Mutations in an antibody Fv designed against a GyrI-like protein

The target was a GyrI-like domain-containing protein from Enterococcus cecorum, possibly a single domain of it. The site comprised several strands, mixing hydrophobic and polar side chains, and adjoining loops rich in charged residues.

Target sequence: MIRLSSITAKLLTIDEGEVVQMLHVGPYDEEVHSLKVMEALLEDSGYENDFSASRDHHEIYLSDPRRCAPEKLKTILRHPVRPKG

Starting Fv: VH: QVQLVQSGAEVKKPGASVKVSCRASGYTFDNYDISWVRQAPGQGLEWMGWIMTIFDDPDYSQKLQGRVTMTTDTSTNTVYMELRTLQSDDTAVYYCARSPSFGITDSGYSGMDVWGQGTTVTVSS VL: DVVMTQSPLSLPVTLGQPASISCRSSQSVDPSDPYTSLNWFQQGPGQSPRRLIYKISNRASGVPDRFSGSGSGTDFTLKISRVEAEDVGVYYCMQQYFNISTFGGGTKVEIK

In silico complex, binder last:
């Protein structure tokens, strides 16, 4: 079962600042599907991406790729955001 | 203050299920993940799995995969652990414990910092 | 799969004397790696466990400075510099490796 369709992106404030993030379940090369969900959330939210030299795409790996099947890998995808001006 | 308060003791027959609750208070629920750890009489601690509360997403120990389900209820800041098809060797004290969520910070894993009081589950024929 | 081995299984100590507990992991722990950690827990008689040490050597809040953790690679030590009566109980090491946690078998500390 592919879990990407059951997982939603979230807007929140963390120590890094305001972010959108999502749990990606599956192979790393399928992350584009989760990134599209994150972008769709931003379109309706009043927020936009806030990439800079100090705030960028961030991945947090929850699974060891050397020991975990690609379809079961879990990765947190995180992008900086800011309110639209 | 920060607390994890668990549901009361349970007595079950083999083949039944048990659902233990763990209610959190005194902190932001989504900032911490919840692990479940059990301890059979006279034995050591056995990790059962955890749930990332912000995503409602669990990972289970290989031993218990297929028999355990963990869920959250964010309206009551509560995590549930359900263990099915109980056998006598499932008799144990069941603890919940929180860990800072790696999904909120970049600080990395740091173990379980606050523990519930434990819930005794007795499985007897 | 990570295997954690503690020694000794039982440790009788004299009040006021030092105690030392060993933990060996089948999986190396790098203190700079955010995806792994080595931690120590104490469980007094009839009590829930409590965290003593996290990330090899950091004392948890409220833990007296007589407790210290050290080690590298696969070998780790918890030391109690001067054992007090309230230190009786079972001590567990635990490694978290990505989304998996593994406890050692425990070391029972008793006053002799």
């Amino acid at each position: 079962m592919i879990r990407l369709s059951s997982i939603t992106a979230k807007l929140l404030t963390i120590d890094e600042g305001e972010v959108v993030q999502m749990l990606h379940v599956g192979p790393y090369d399928e992350e584009v599907h989760s990134l599209k969900v994150m972008e769709a959330l931003l379109e309706d939210s009043g927020y936009e991406n806030d990439f800079s030299a100090s705030r960028d795409h961030h991945e947090i790996y929850l699974s060891d790729p050397r020991r975990c099947a690609p379809e079961k890998l879990k990765t947190i995808l995180r992008h900086p955001v800011r309110p639209k001006g | 203050q920060v607390q994890l308060v668990q549901s009361g003791a349970e007595v079950k027959k083999p083949g039944a299920s048990v659902k233990v609750s763990c209610r959190a208070s005194g902190y932001t629920f989504d900032n911490y993940d919840i692990s479940w750890v059990r301890q059979a009489p006279g034995q050591g601690l056995e990790w059962m799995g955890w749930i990332m509360t912000i995503f409602d997403d669990p990972d289970y120990s290989q031993k218990l995969q297929g028999r355990v389900t963990m869920t959250t209820d964010t309206s009551t800041n509560t995590v549930y652990m359900e263990l099915r098809t109980l056998q006598s060797d499932d008799t144990a004290v069941y603890y919940c414990a929180r860990s800072p969520s790696f999904g909120i910070t970049d600080s990395g894993y740091s173990g379980m910092d606050v523990w519930g009081q434990g819930t005794t589950v007795t499985v007897s024929s | 799969d990570v295997v954690m081995t503690q020694s000794p299984l039982s440790l009788p100590v004299t009040l006021g004397q030092p105690a030392s507990i060993s933990c060996r992991s089948s999986q190396s722990v790098d203190p700079s790696d955010p995806y792994t950690s080595l931690n120590w827990f104490q469980q007094g008689p009839g009590q829930s466990p409590r965290r003593l040490i996290y990330k090899i050597s950091n004392r948890a809040s409220g833990v007296p400075d007589r407790f210290s953790g050290s080690g590298s690679g696969t070998d780790f030590t918890l030391k109690i510099s001067r054992v007090e009566a309230e230190d009786v109980g079972v001590y567990y090491c635990m490694q978290q490796y990505f989304n998996i946690s593994t406890f050692g078998g425990g070391t029972k500390v008793e006053i002799k």

Numbering is sequential along each chain; binder residues carry VH or VL, and unprefixed residues are the target's. All structures and outcomes were computed, and none was tested experimentally. The starting Fv was the first working design, and mutations were carried forward only where stated.

1. VH F55S/VH D59Y/VL Y97F altered a ring lying against Q21, M22, L23 and I76, an aspartate salt-bridged to K74, and a tyrosine hydrogen-bonded to D64 and R66. Predicted affinity fell sharply. No reliable pose emerged, and the loss could not be assigned to any one mutation.

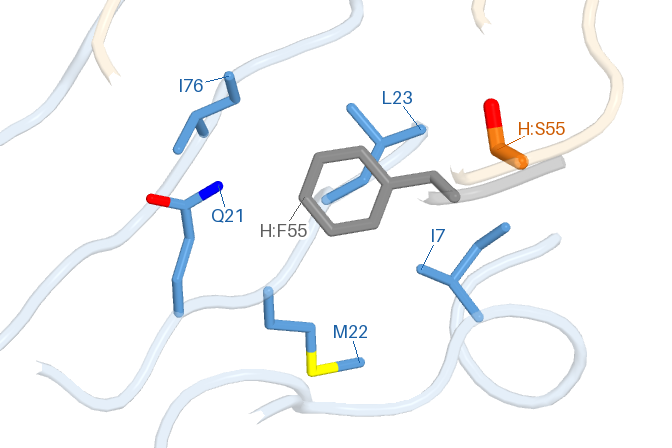
VH F55S near Q21, M22, L23 and I76, with the old side chain gray, the new one orange and target residues blue. The close-ups each come from a single predicted structure, whose polar contacts are dashed; the text goes by what most predictions agree on, which may be fewer bonds.

2. VH F55L changed only the CDR-H2 ring covering Q21, M22, L23 and I76. It was predicted to weaken binding. The new contacts were uncertain, but the result suggested that this strand surface needed a broad, flat ring as well as hydrophobicity.

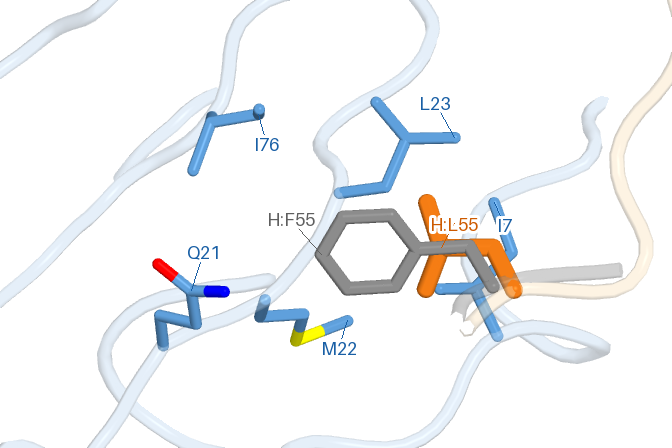
VH F55L laid onto the earlier design's pose, near Q21, M22, L23 and I76.

3. VH F55H/VL F98A replaced the same ring and a CDR-L3 phenylalanine lying along Y61 to D64. The modelled interaction got weaker. In a shifted pose, the histidine hydrogen-bonded to Q21 and reached K10 but not I76, while the alanine only grazed L62. Reduced nonpolar contact at either position could have been responsible.

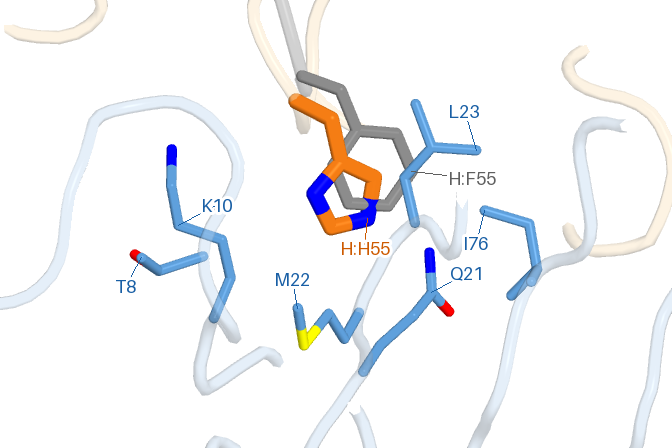
VH F55H beside K10, Q21, M22, L23 and I76.

4. VH I104Y/Y109M changed a CDR-H3 isoleucine touching I14 and a tyrosine that brushed Y61 and L62. Predicted affinity rose, and this became the working design. VH Y104 contacted both I14 and D15, whereas VH M109 made no stable contact. The ring's reach from strand to loop probably helped, although neither mutation was tested alone.

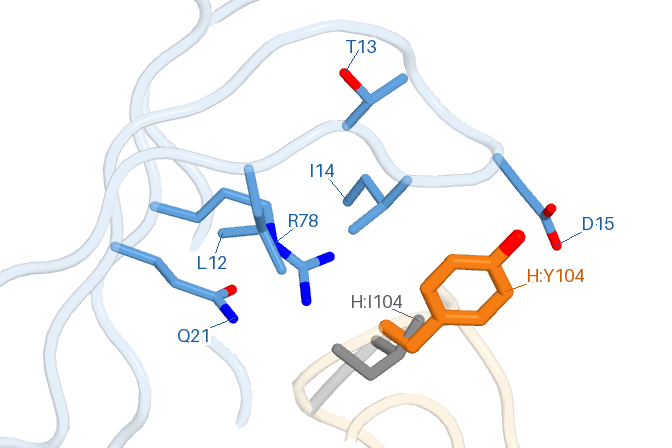
VH I104Y near I14, D15, Q21 and R78.

5. VH D106P/VL F98L replaced an aspartate that touched H58, paired with R78 and sat near the like-charged E16, together with the ring along Y61 to D64. The pair was computed to be unfavorable. Proline held no lasting contact, and leucine kept L62 to D64 but lost Y61. Either the missing salt bridge or the smaller hydrophobic surface may have mattered.

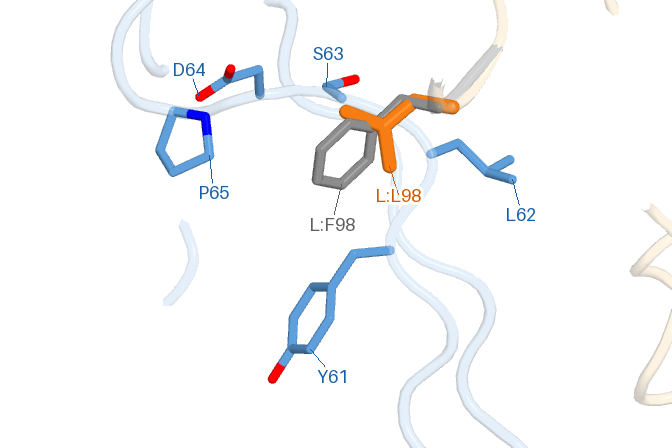
VL F98L alongside Y61 to P65.

6. VH Y104L/D106V put aliphatic side chains in place of the ring on I14 and D15 and the aspartate contacting H58 and R78. This was a much poorer predicted binder. The Fv could not be placed reliably; plausibly, these side chains suited the charged surroundings less well.

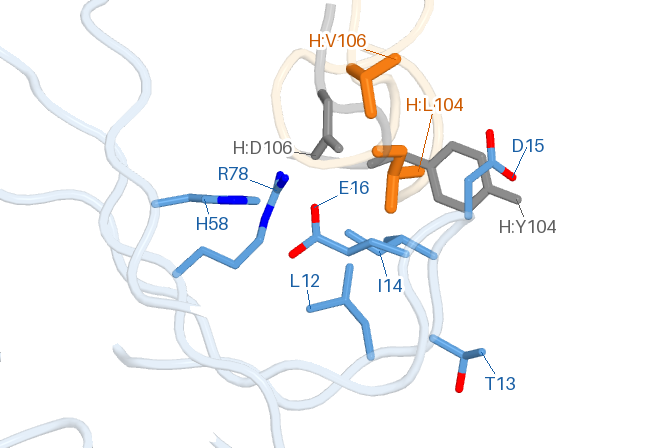
VH Y104L/D106V near I14, D15, E16, H58 and R78.

7. VL N99R changed a CDR-L3 residue that touched L62 and shared a backbone hydrogen bond with it. Predicted affinity stayed about level. Arginine still touched L62 but lost that bond and approached the positive K74, whose salt bridge to VH D59 disappeared. Gains elsewhere, including VH F55 against K10, may have compensated.

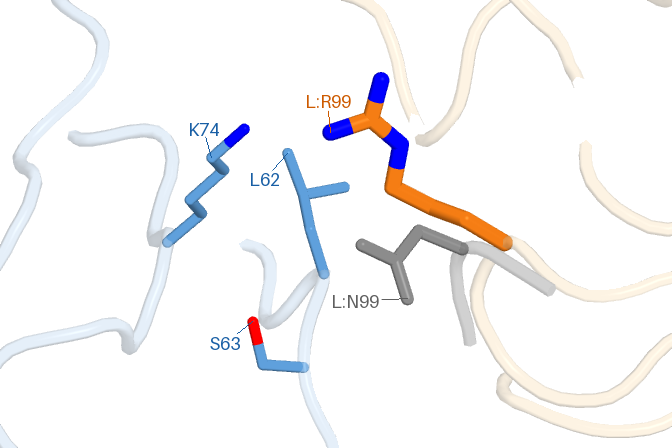
VL N99R near L62, S63 and K74.

8. VH F102K replaced a CDR-H3 residue whose ring rested on I60 and L62 and whose backbone hydrogen-bonded to R78. The mutation was predicted to strengthen binding and was carried forward. Lysine preserved these contacts, presumably meeting the hydrophobic residues with its methylene chain. Nearby, VH Y104 gained a backbone hydrogen bond with D15, and VH T105 also reached D15, suggesting that the loop had settled more closely.

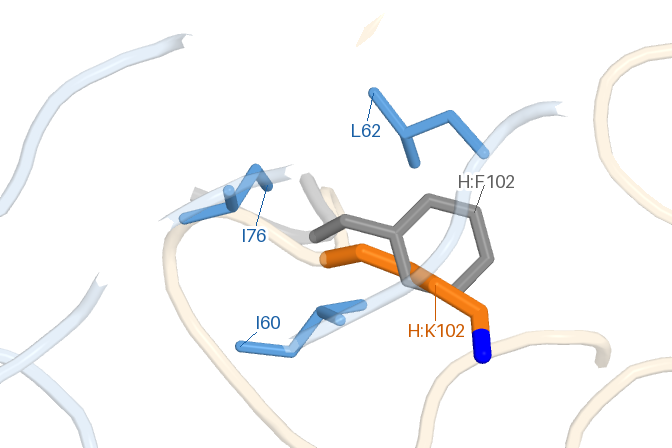
VH F102K beside I60, L62 and I76.

9. VL Y35V/F98Y altered a CDR-L1 tyrosine that touched Y61 and hydrogen-bonded to its backbone, and the ring along Y61 to D64. The modelled interaction was essentially unchanged. Valine scarcely reached Y61, while VL Y98 retained the phenylalanine's contacts. The CDR-L1 hydrogen bond thus appeared dispensable.

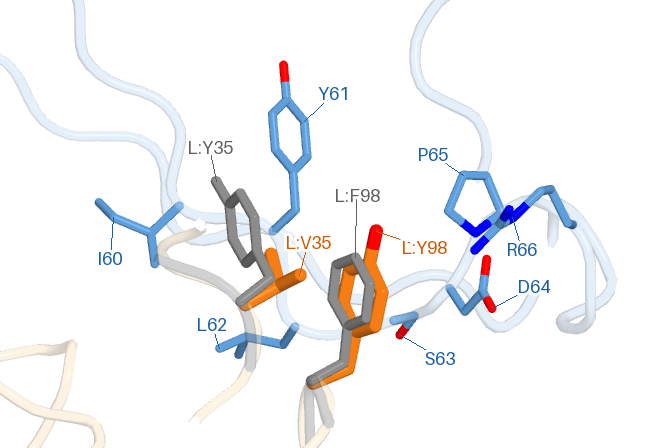
VL Y35V/F98Y alongside I60 to R66.

10. VH D57T/VH M109Y/VL Y35V changed a CDR-H2 aspartate that touched L23 and salt-bridged to K74, a methionine without stable contacts, and the tyrosine on Y61. The combination was computed to be favorable and became the working design. Threonine kept L23 and hydrogen-bonded to K74, while the restored VH Y109 and the valine only brushed L62 and Y61, respectively. Elsewhere, VH D106 gained a hydrogen bond to H58, VL F98 reached P65, and VL Y97 let go of D64. Threonine may have suited the hydrophobic L23 better while VH D59 still balanced K74, but its contribution was not isolated.

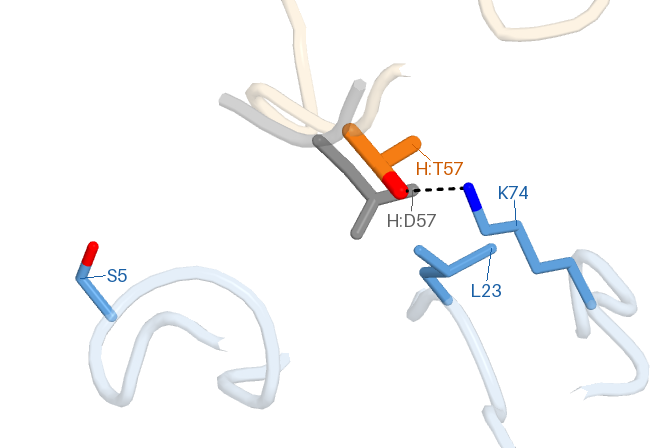
VH D57T near S5, L23 and K74.

11. VL D33S replaced a CDR-L1 aspartate with no persistent target contact. Predicted binding hardly moved. Serine made no stable contact either, which probably explained the indifference.

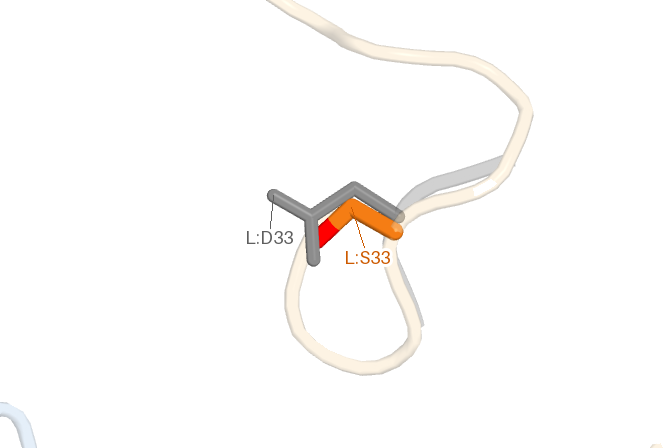
VL D33S, with no target residue close enough to be drawn.

12. VH D56Y/K102L/G103D changed an aspartate lacking stable contacts, the lysine contacting I60 and R78, and a glycine whose backbone hydrogen-bonded to Q21. The modelled interaction got far weaker. The pose shifted: tyrosine reached R3, leucine only skimmed I14 and R78, and the new aspartate found no steady partner. VH Y104 also lost its contact with I14 and its backbone bond to D15. Adding a side chain at VH 103 may have displaced the loop, though the other mutations could have contributed.

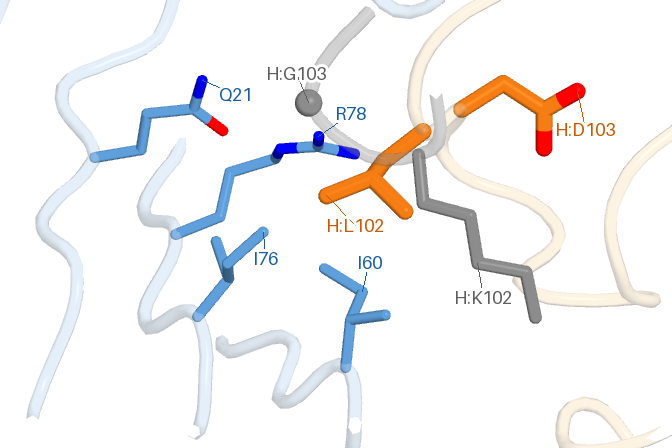
VH K102L/G103D near Q21, I60, I76 and R78.

13. VL Y97G removed a CDR-L3 side chain that hydrogen-bonded to R66. Predicted affinity fell. Glycine made no lasting contact, so the lost bond was a likely cause, perhaps alongside greater loop flexibility.

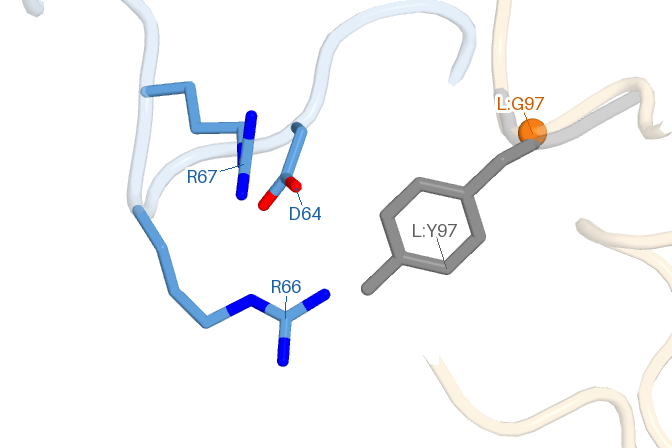
VL Y97G near D64, R66 and R67.

14. VH T57N/VH D59E/VL Y97H changed the threonine contacting L23 and K74, the aspartate paired with K74, and the tyrosine bonded to R66. The design was a poorer predicted binder. Asparagine and glutamate preserved the hydrogen bond and salt bridge to K74, while histidine bonded to D64 instead of R66. Losing the R66 bond was a plausible cause, as in design 13, but the VH mutations could not be excluded.

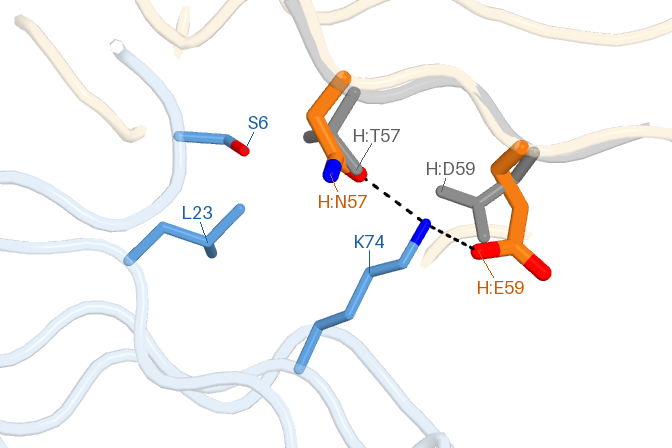
VH T57N/D59E near S6, L23 and K74.

15. VH T57R/Y104F replaced the threonine beside L23 and K74 and the tyrosine on I14 and D15. The pair was predicted to weaken binding greatly. No dependable pose was obtained. Repulsion between arginine and K74 was one possible explanation, and loss of the tyrosine hydroxyl another.

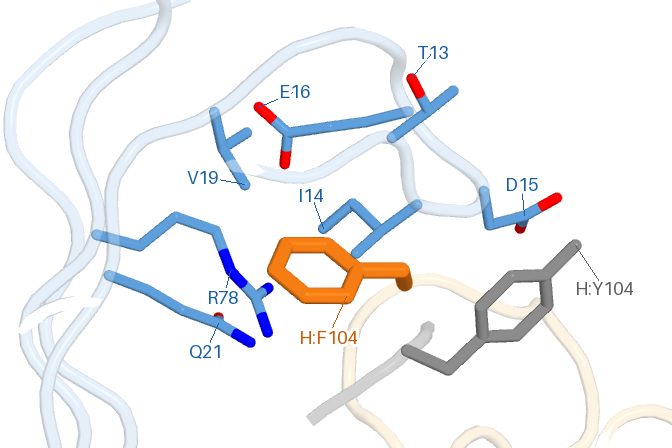
VH Y104F laid onto the earlier design's pose, near I14, D15, E16, Q21 and R78.

16. VH T105M/D106P/Y109R altered residues hydrogen-bonded to D15 and H58, respectively, and the tyrosine that brushed L62. These mutations were computed to be strongly unfavorable. The complex was too uncertain to show why, although lost polar contacts or proline's constraint on the backbone could have disrupted CDR-H3.

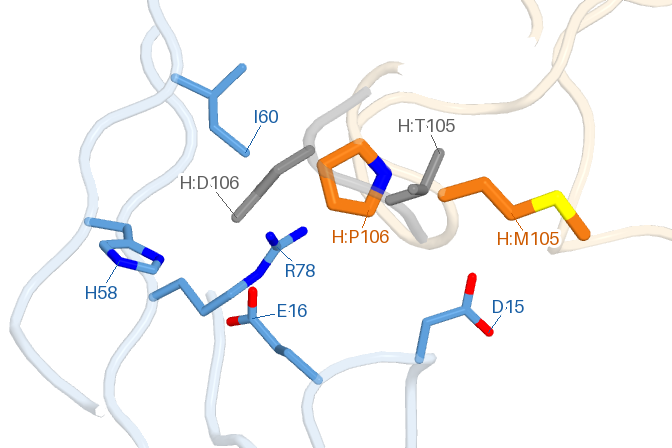
VH T105M/D106P near D15, E16, H58, I60 and R78.

Design 10 was the best overall, a far better predicted binder than the start, with a confidently modelled interface. It carried VH D57T/F102K/I104Y and VL Y35V, with VH 109 back at its original tyrosine.

Final Fv: VH: QVQLVQSGAEVKKPGASVKVSCRASGYTFDNYDISWVRQAPGQGLEWMGWIMTIFDTPDYSQKLQGRVTMTTDTSTNTVYMELRTLQSDDTAVYYCARSPSKGYTDSGYSGMDVWGQGTTVTVSS VL: DVVMTQSPLSLPVTLGQPASISCRSSQSVDPSDPVTSLNWFQQGPGQSPRRLIYKISNRASGVPDRFSGSGSGTDFTLKISRVEAEDVGVYYCMQQYFNISTFGGGTKVEIK

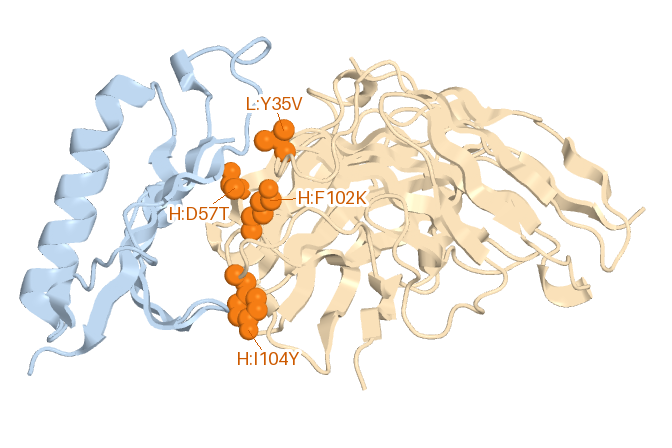
The final complex, with the target pale blue, the binder pale orange and side chains differing from the start as orange spheres.

Taken together, the predictions favored aromatic side chains across the site: phenylalanine at VH 55 over Q21 to L23 and I76, tyrosine at VL 97 reaching R66, and, on evidence from combined mutations only, tyrosine at VH 104 against I14 and D15 and phenylalanine or tyrosine at VL 98 along Y61 to D64. They preferred lysine to phenylalanine at VH 102, beside I60. Less certainly, they favored VH T57 and VH D59 around K74, VH G103 against Q21, and the short polar VH T105 and VH D106 facing D15 and H58. The tested changes at VL 33, VL 35 and VL 99 appeared tolerated. The predictions argued against shrinking the aromatic anchors, and against combinations that put arginine at VH 57, aspartate at VH 103, or proline or valine at VH 106.